# Antibody variants against arsenate reductase

Arsenate reductase is an enzyme that reduces arsenate to arsenite. The target here came from Pseudomonadota, and its sequence may represent one domain of the protein.

Target sequence: MVSMYGTPNCDTIKKARVWLELHDISYAFHNYKKEAMDAGLLHGWCKQVGWERLLNRRGLTWRKLADAQKQDVDLDKAVVLMCEYPSMIKRPVLLVDGHIEVGFSEQAYAGLFD

The binder was an antibody Fv with this starting sequence: VH: QVQLVQSGAEVKKPGASVKVSCKGSGYNYKYQAMHWVRQAPGQRLEWIGEISPQDGVAKYNQKFKGRVTLTVDISASTAYMELSSLRSEDTAVYYCARAPVLRDEPRYREIWGQGTLVTVSS VL: DVVMTQSPLSLPVTPGEPASISCRSSQSLVDDIGLNTLNWYLQKPGQSPQLLIYGATLRASGVPDRFSGSGSGTDFTLKISRVEAEDVGVYYCMQKREYPHTFGQGTKVEIK

The two are predicted to dock like this:
Amino acid sequence: MVSMYGTPNCDTIKKARVWLELHDISYAFHNYKKEAMDAGLLHGWCKQVGWERLLNRRGLTWRKLADAQKQDVDLDKAVVLMCEYPSMIKRPVLLVDGHIEVGFSEQAYAGLFD
Amino acid sequence: QVQLVQSGAEVKKPGASVKVSCKGSGYNYKYQAMHWVRQAPGQRLEWIGEISPQDGVAKYNQKFKGRVTLTVDISASTAYMELSSLRSEDTAVYYCARAPVLRDEPRYREIWGQGTLVTVSS
Amino acid sequence: DVVMTQSPLSLPVTPGEPASISCRSSQSLVDDIGLNTLNWYLQKPGQSPQLLIYGATLRASGVPDRFSGSGSGTDFTLKISRVEAEDVGVYYCMQKREYPHTFGQGTKVEIK
């Protein structure tokens, strides 16, 4: 089962979707803005790749957080932030039979499906 | 290295069925759909259908009116196309094709089987 | 079904000269992520088809630079900048926008 999570109007998401479709790989697309992000799902992702790989701390949403929200971030706090602010979840996230890939490059995706 | 090898030529009578196999090697068979295309003598290429190995779901050209069945055996890296109720106009070379993903050649490419001649004659 | 119309159907060429093949679809081939879902294939005599161009403009792995694709929407062109002897065969355009996928009639390129 191949599943992609993200937002549909992101250039990186479009590139990733084009790559999958050109290679005739069926996938389900999950829009962060339309689907309530499950804390259990995000917790599982963080366990596999680390919350630092998933939480976007370089964007406007992060910069607008209160100082207390930014302090001492751990796995549990990162999951809470990502549930509350889905825009802080890095994108795309691709799930390929239990493997999690964060971001897109042609070389990385070729490695997942080789 | 990476290739699709099809079963050999077949001669069939009208009304019979034929099952053509397409075995892949040198790549991961699990994710990419397999396409089937035919070419009658002197005619253009004609798309028959495709099957996704991930869920076994096939899509068919309606021209064949349910006479085609596509299946896949992931453990054997083999796809099958069965065409029933054969007619003389089904005489054609049948091809399988897919786009393998290779980590040391990430650029898009397609590979095609060598073709299987099916002759339907009375 | 989407109708694909190629022109010309026969194209005799002199080696070293350019060649141009037109393909027109009965409806737009742009998909919902902006890709022109049009492929070009060459079928050399006695061989299986081989992919030359995908996404209307992108060369497949191993395809020489003398082949280029252009166009968008409903009108597409394949160009060979300098025809070589190994380029003879039948060229097909094919759309992947809609099921069933459909091919053009083919353009036979041959040395005169």

The site comprised a helical stretch from Lys14 to His23, the following loop from Asp24 to Ser26, and a neighboring patch including Val2, Val96, Asp97 and the C-terminal residues around Phe113. Target residues carry no prefix, whereas H: and L: mark the binder's heavy and light chains, each numbered sequentially. All structures and binding outcomes described here were computed, not measured.

## CDR-H1 and the contacts around Leu22

Next to the starting design, the H:N28F variant was predicted to bind the target worse. In CDR-H1, H:Asn28 had rested against Asp114, while phenylalanine found no lasting contact. A small polar side chain probably suited this charged terminus better. The starting design remained the running best.

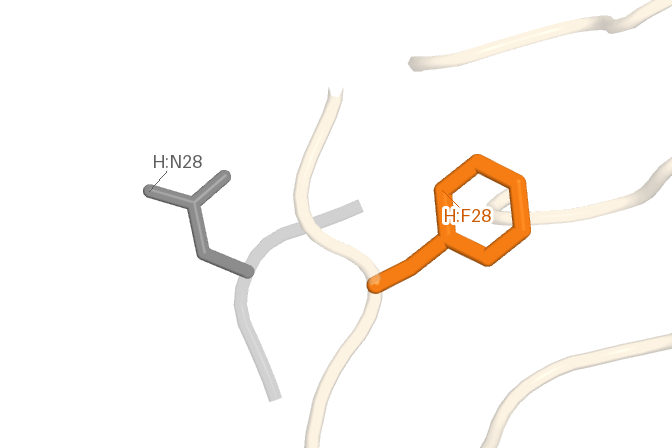
H:N28F is shown with the old binder overlaid on the new pose, the old side chain gray and the new one orange, and no target residue (otherwise blue) near enough to draw. In every panel, a dashed line is a polar contact in that particular model; the discussion ignores those that don't recur across predictions.

With H:Q32Y, H:Y108L and L:Y54I installed, the binder was modelled as inferior, and the set was dropped. The new residues still touched Ile25 or Leu22, but H:Leu108 lacked the tyrosine's contact with His23 and its hydrogen bond to the Leu22 backbone. H:Tyr31 also lost Ile25 and H:Val101 lost Phe113. This looser packing may have outweighed a new salt bridge between L:Asp32 and Arg17.

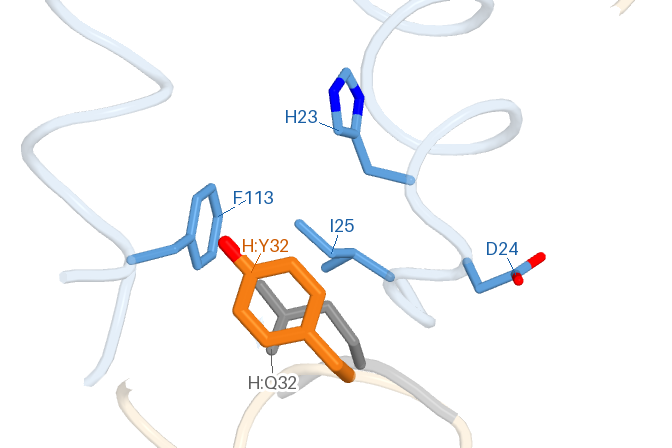
H:Q32Y is shown with target His23, Asp24, Ile25 and Phe113.

The CDR-H3 substitution H:Y108V was flagged for a predicted affinity gain and entered the running best. Valine gave up the hydrogen bond to Leu22 but, unlike leucine in the preceding variant, lay against both Leu22 and His23. Elsewhere, H:Asn28 gained a hydrogen bond to Asp114 as H:Arg103 lost one. Compact packing at the helix end apparently mattered more than the tyrosine's bond.

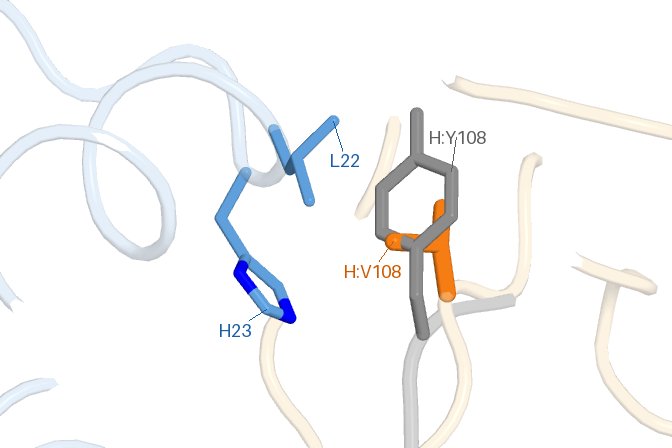
H:Y108V is shown with target Leu22 and His23.

## The charged residues around the site

Against the running best, the variant combining H:Q54F, H:A99L and L:I33R was computed to bind far worse and was discarded. In CDR-H2, H:Phe54 traded hydrogen bonds to the Val2 and Ser26 backbones for packing against Met1 and Ser26. H:Leu99 added bulk against His23 and Asp24, while L:Arg33 paired with Glu21 but approached the like charge of Arg17. Lost bonds, crowding or repulsion could each have contributed.

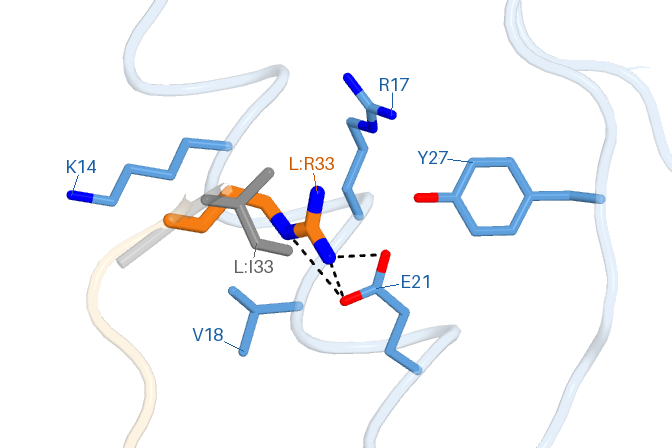
L:I33R is shown with target Lys14, Arg17, Val18 and Glu21.

With H:R103A installed, predicted binding was about equivalent, and the running best stood. This CDR-H3 position lost its salt bridge to Asp114, but alanine still touched that residue and bonded to it through the binder's backbone. The positive charge therefore seemed dispensable.

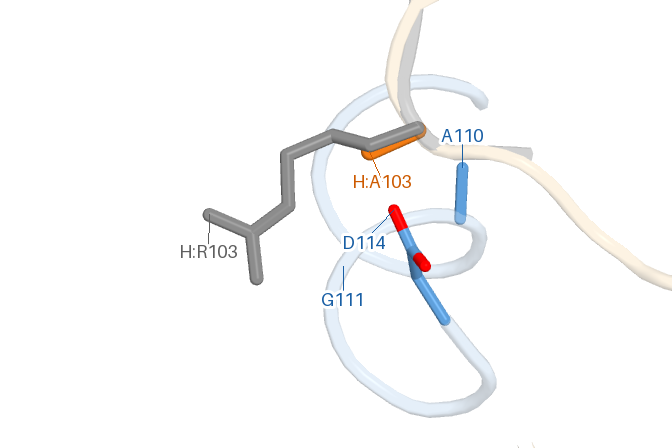
H:R103A is shown with target Ala110, Gly111 and Asp114.

The pair H:H35Q and H:R103K registered little change in predicted affinity and was not kept. H:His35 had formed a hydrogen bond to Asp24, which glutamine only grazed, and lysine touched Asp114 without a salt bridge. Neither lost interaction appeared decisive.

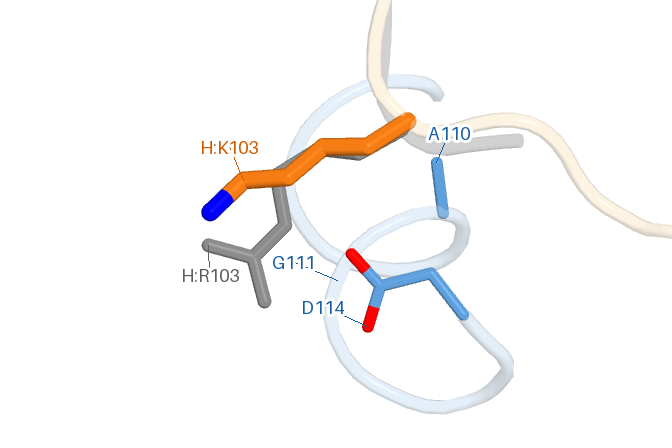
H:R103K is shown with target Ala110, Gly111 and Asp114.

Beside the running best, the variant with H:K30N and L:D32G was expected to bind about equally well, so it was set aside. It removed both the salt bridge from H:Lys30 to Asp97 and the like-charge approach of L:Asp32 to Glu21. Losing an attraction may have offset relieving a repulsion, or both may have been minor.

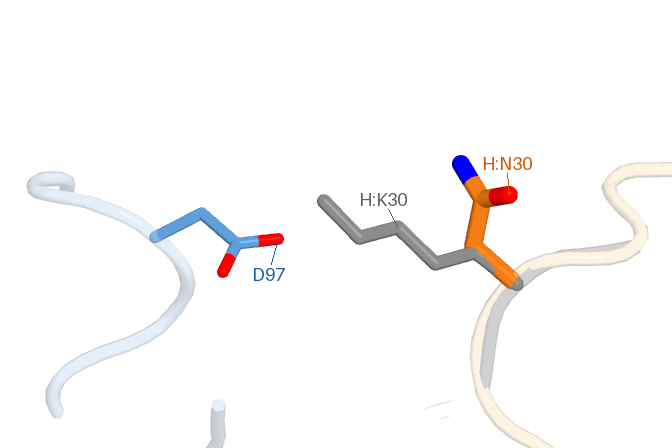
H:K30N is shown with target Asp97.

## His23 and the hydrophobic patch around Phe113

With H:Q32N and H:P100V installed, the binder was predicted to be superior and became the running best. The shorter H:Asn32 retained contact with Ile25 and added a hydrogen bond to the His23 backbone. H:Val100 only brushed His23, where proline had made no steady contact, but neighboring H:Ala99 now settled against it. The new bond, a less constrained CDR-H3, or both could explain the gain.

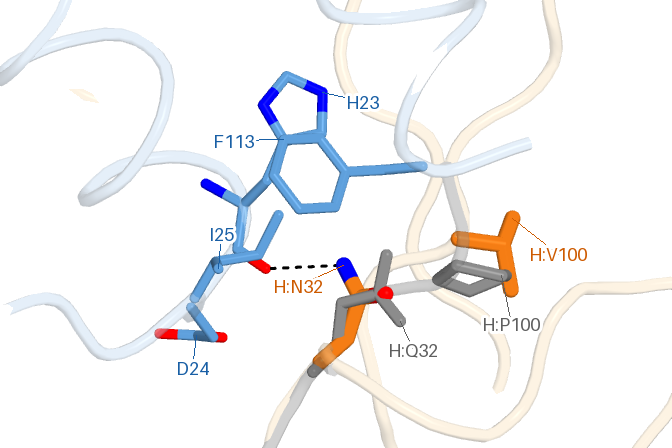
H:Q32N and H:P100V are shown with target His23, Asp24, Ile25 and Phe113.

H:Y31L with H:N32L was flagged for a predicted affinity loss and rejected. H:Tyr31 had spanned Val2, Ile25, Val96, Asp97 and Phe113, with a hydrogen bond to Asp97, whereas leucine reached only Val96 and Phe113. H:Leu32 gained contact with Phe113 but lost the bond to His23, and the backbone bond between H:Ala33 and Asp24 disappeared. Nonpolar contact apparently could not replace this mixture of broad packing and hydrogen bonding.

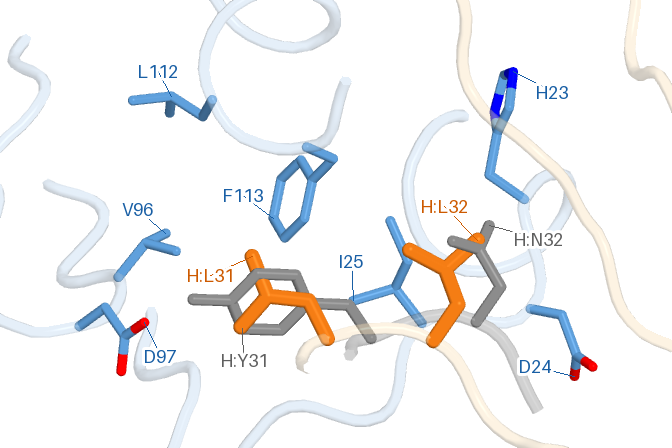
H:Y31L and H:N32L are shown with target His23, Asp24, Ile25, Val96, Asp97 and Phe113.

Next to the running best, the variant with H:V101T and H:R103A was modelled to bind about as well and was not adopted. Threonine, similar to valine in shape, preserved packing with Trp19, His23, Ala110 and Phe113 and added a hydrogen bond to His23. That bond may have repaid the cost of placing a hydroxyl among nonpolar groups. H:Ala103 kept the contacts that arginine had made with Asp114.

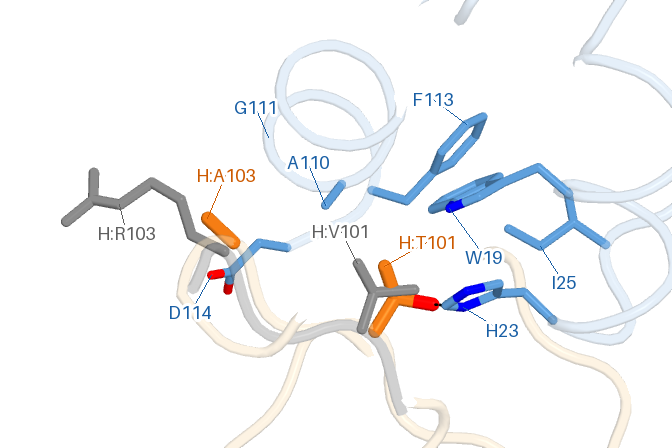
H:V101T and H:R103A are shown with target Trp19, His23, Ala110, Phe113 and Asp114.

With H:R103K alone, computed binding was again about equivalent, and arginine stayed. Both residues lay against Asp114 and bonded to it through their backbone, an interaction that requires no particular side chain.

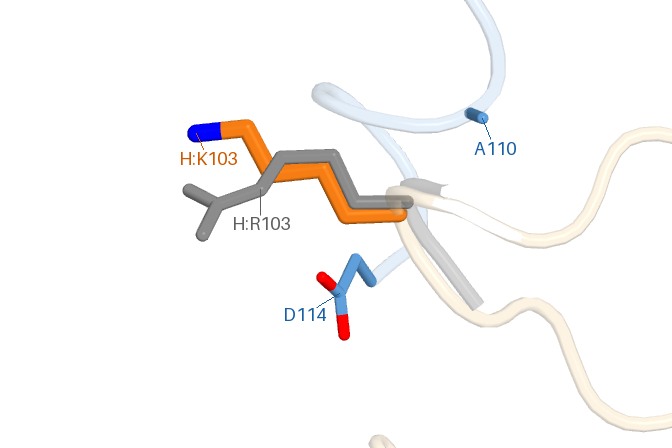
H:R103K is shown with target Ala110 and Asp114.

The combination of H:Y31L, H:V100M and L:Y54E brought a predicted loss of affinity and was dropped. H:Leu31 retained only Phe113 of the tyrosine's partners, and H:Asn28 let go of Asp114. H:Met100 still only skimmed His23, while the framework substitution put a charged glutamate against nonpolar Leu22. The reduced CDR-H1 contact was a plausible cause, although the glutamate may have shared the cost.

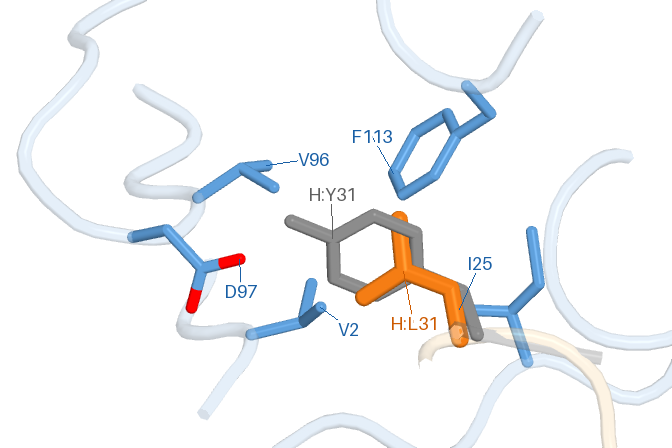
H:Y31L is shown with target Val2, Ile25, Val96, Asp97 and Phe113.

Compared with the running best, the variant carrying H:N32W, H:V101N and H:R103F was predicted to bind far worse and was discarded. H:Trp32 preserved the bond to His23, but H:Asn101 exchanged all of valine's packing for a hydrogen bond to the Ala110 backbone. Neither H:Phe103 nor H:Asn28 held Asp114. Asparagine, more polar than threonine and differently shaped, probably fitted poorly, though the two new aromatic residues may also have displaced the loops.

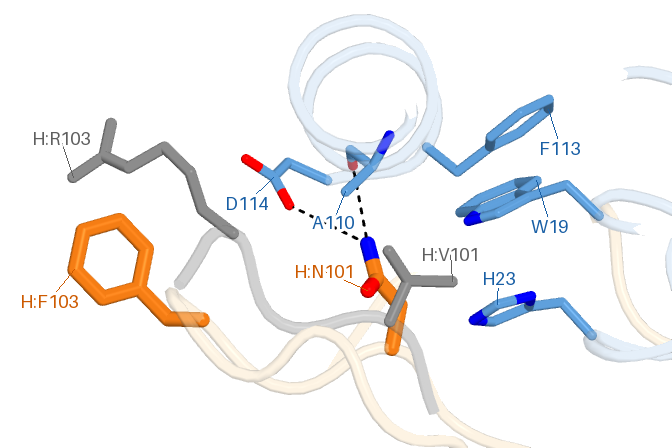
H:V101N and H:R103F are shown with target Trp19, His23, Ala110, Phe113 and Asp114.

With H:Y31L, H:V101K and L:K96R installed, the binder was computed to be far inferior, leaving the running best unchanged. In CDR-L3, L:Arg96 maintained the salt bridge to Asp24. However, H:Leu31 touched only Phe113, and the long, charged H:Lys101 touched only Ala110. Weakening both contacts with the hydrophobic patch at once likely explained the size of the loss.

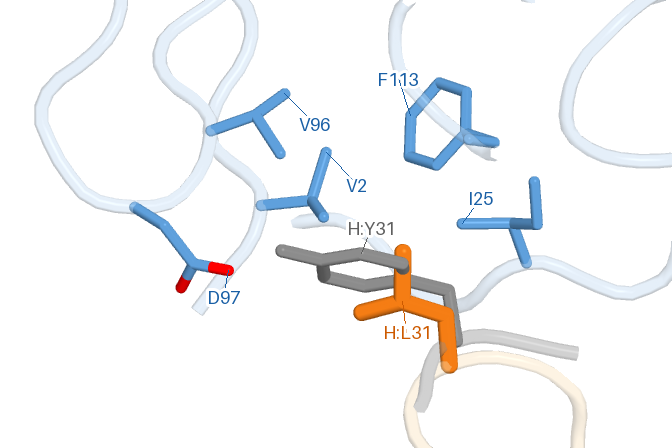
H:Y31L is shown with target Val2, Ile25, Val96, Asp97 and Phe113.

## The acidic residues Glu21, Asp24 and Asp114

The set H:A33I, H:R103A and L:D31N was flagged for a predicted affinity gain and became the running best. H:Ile33 kept the backbone bond to Asp24 and added packing against it. In CDR-L1, neutral L:Asn31 replaced a like-charge approach to Glu21 with a hydrogen bond, while H:Ala103 preserved the Asp114 contacts. Because H:R103A had made little difference earlier, the gain probably came from one or both of the other substitutions.

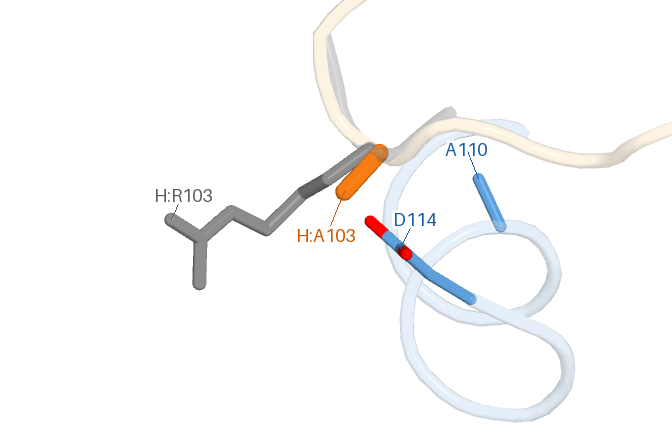
H:R103A is shown with target Ala110 and Asp114.

## The whole interface

This variant was the best overall and was predicted to bind far better than the starting design, with a confidently modelled interface. It carried H:Q32N, H:A33I, H:P100V, H:R103A, H:Y108V and L:D31N.

Final sequence: VH: QVQLVQSGAEVKKPGASVKVSCKGSGYNYKYNIMHWVRQAPGQRLEWIGEISPQDGVAKYNQKFKGRVTLTVDISASTAYMELSSLRSEDTAVYYCARAVVLADEPRVREIWGQGTLVTVSS VL: DVVMTQSPLSLPVTPGEPASISCRSSQSLVNDIGLNTLNWYLQKPGQSPQLLIYGATLRASGVPDRFSGSGSGTDFTLKISRVEAEDVGVYYCMQKREYPHTFGQGTKVEIK

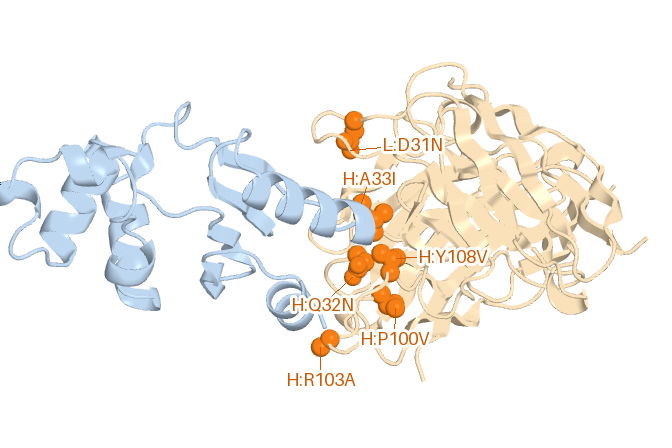
The final complex is shown with the target pale blue, the binder pale orange and the side chains that differ from the start as orange spheres.

The predictions favored a binder that covered the hydrophobic patch with tyrosine at H:31 and a small branched residue, valine or threonine, at H:101, and that set a compact valine at H:108 against Leu22 and His23. Around this core, they favored asparagine at H:32 bonding to the His23 backbone, isoleucine at H:33 against Asp24, and a neutral hydrogen-bonding residue at L:31 facing Glu21. Position H:103 accepted arginine, lysine or alanine alike.

The predictions argued against phenylalanine in place of the polar residues at H:28 and H:54, leucine at H:31, asparagine or lysine at H:101, and arginine at L:33 beside Arg17. Of all these preferences, only those at H:28, H:103 and H:108 rested on single substitutions, and the rest were inferred from combinations. Overall, the models favored close-fitting side chains and preserved backbone hydrogen bonds over extra bulk or charge.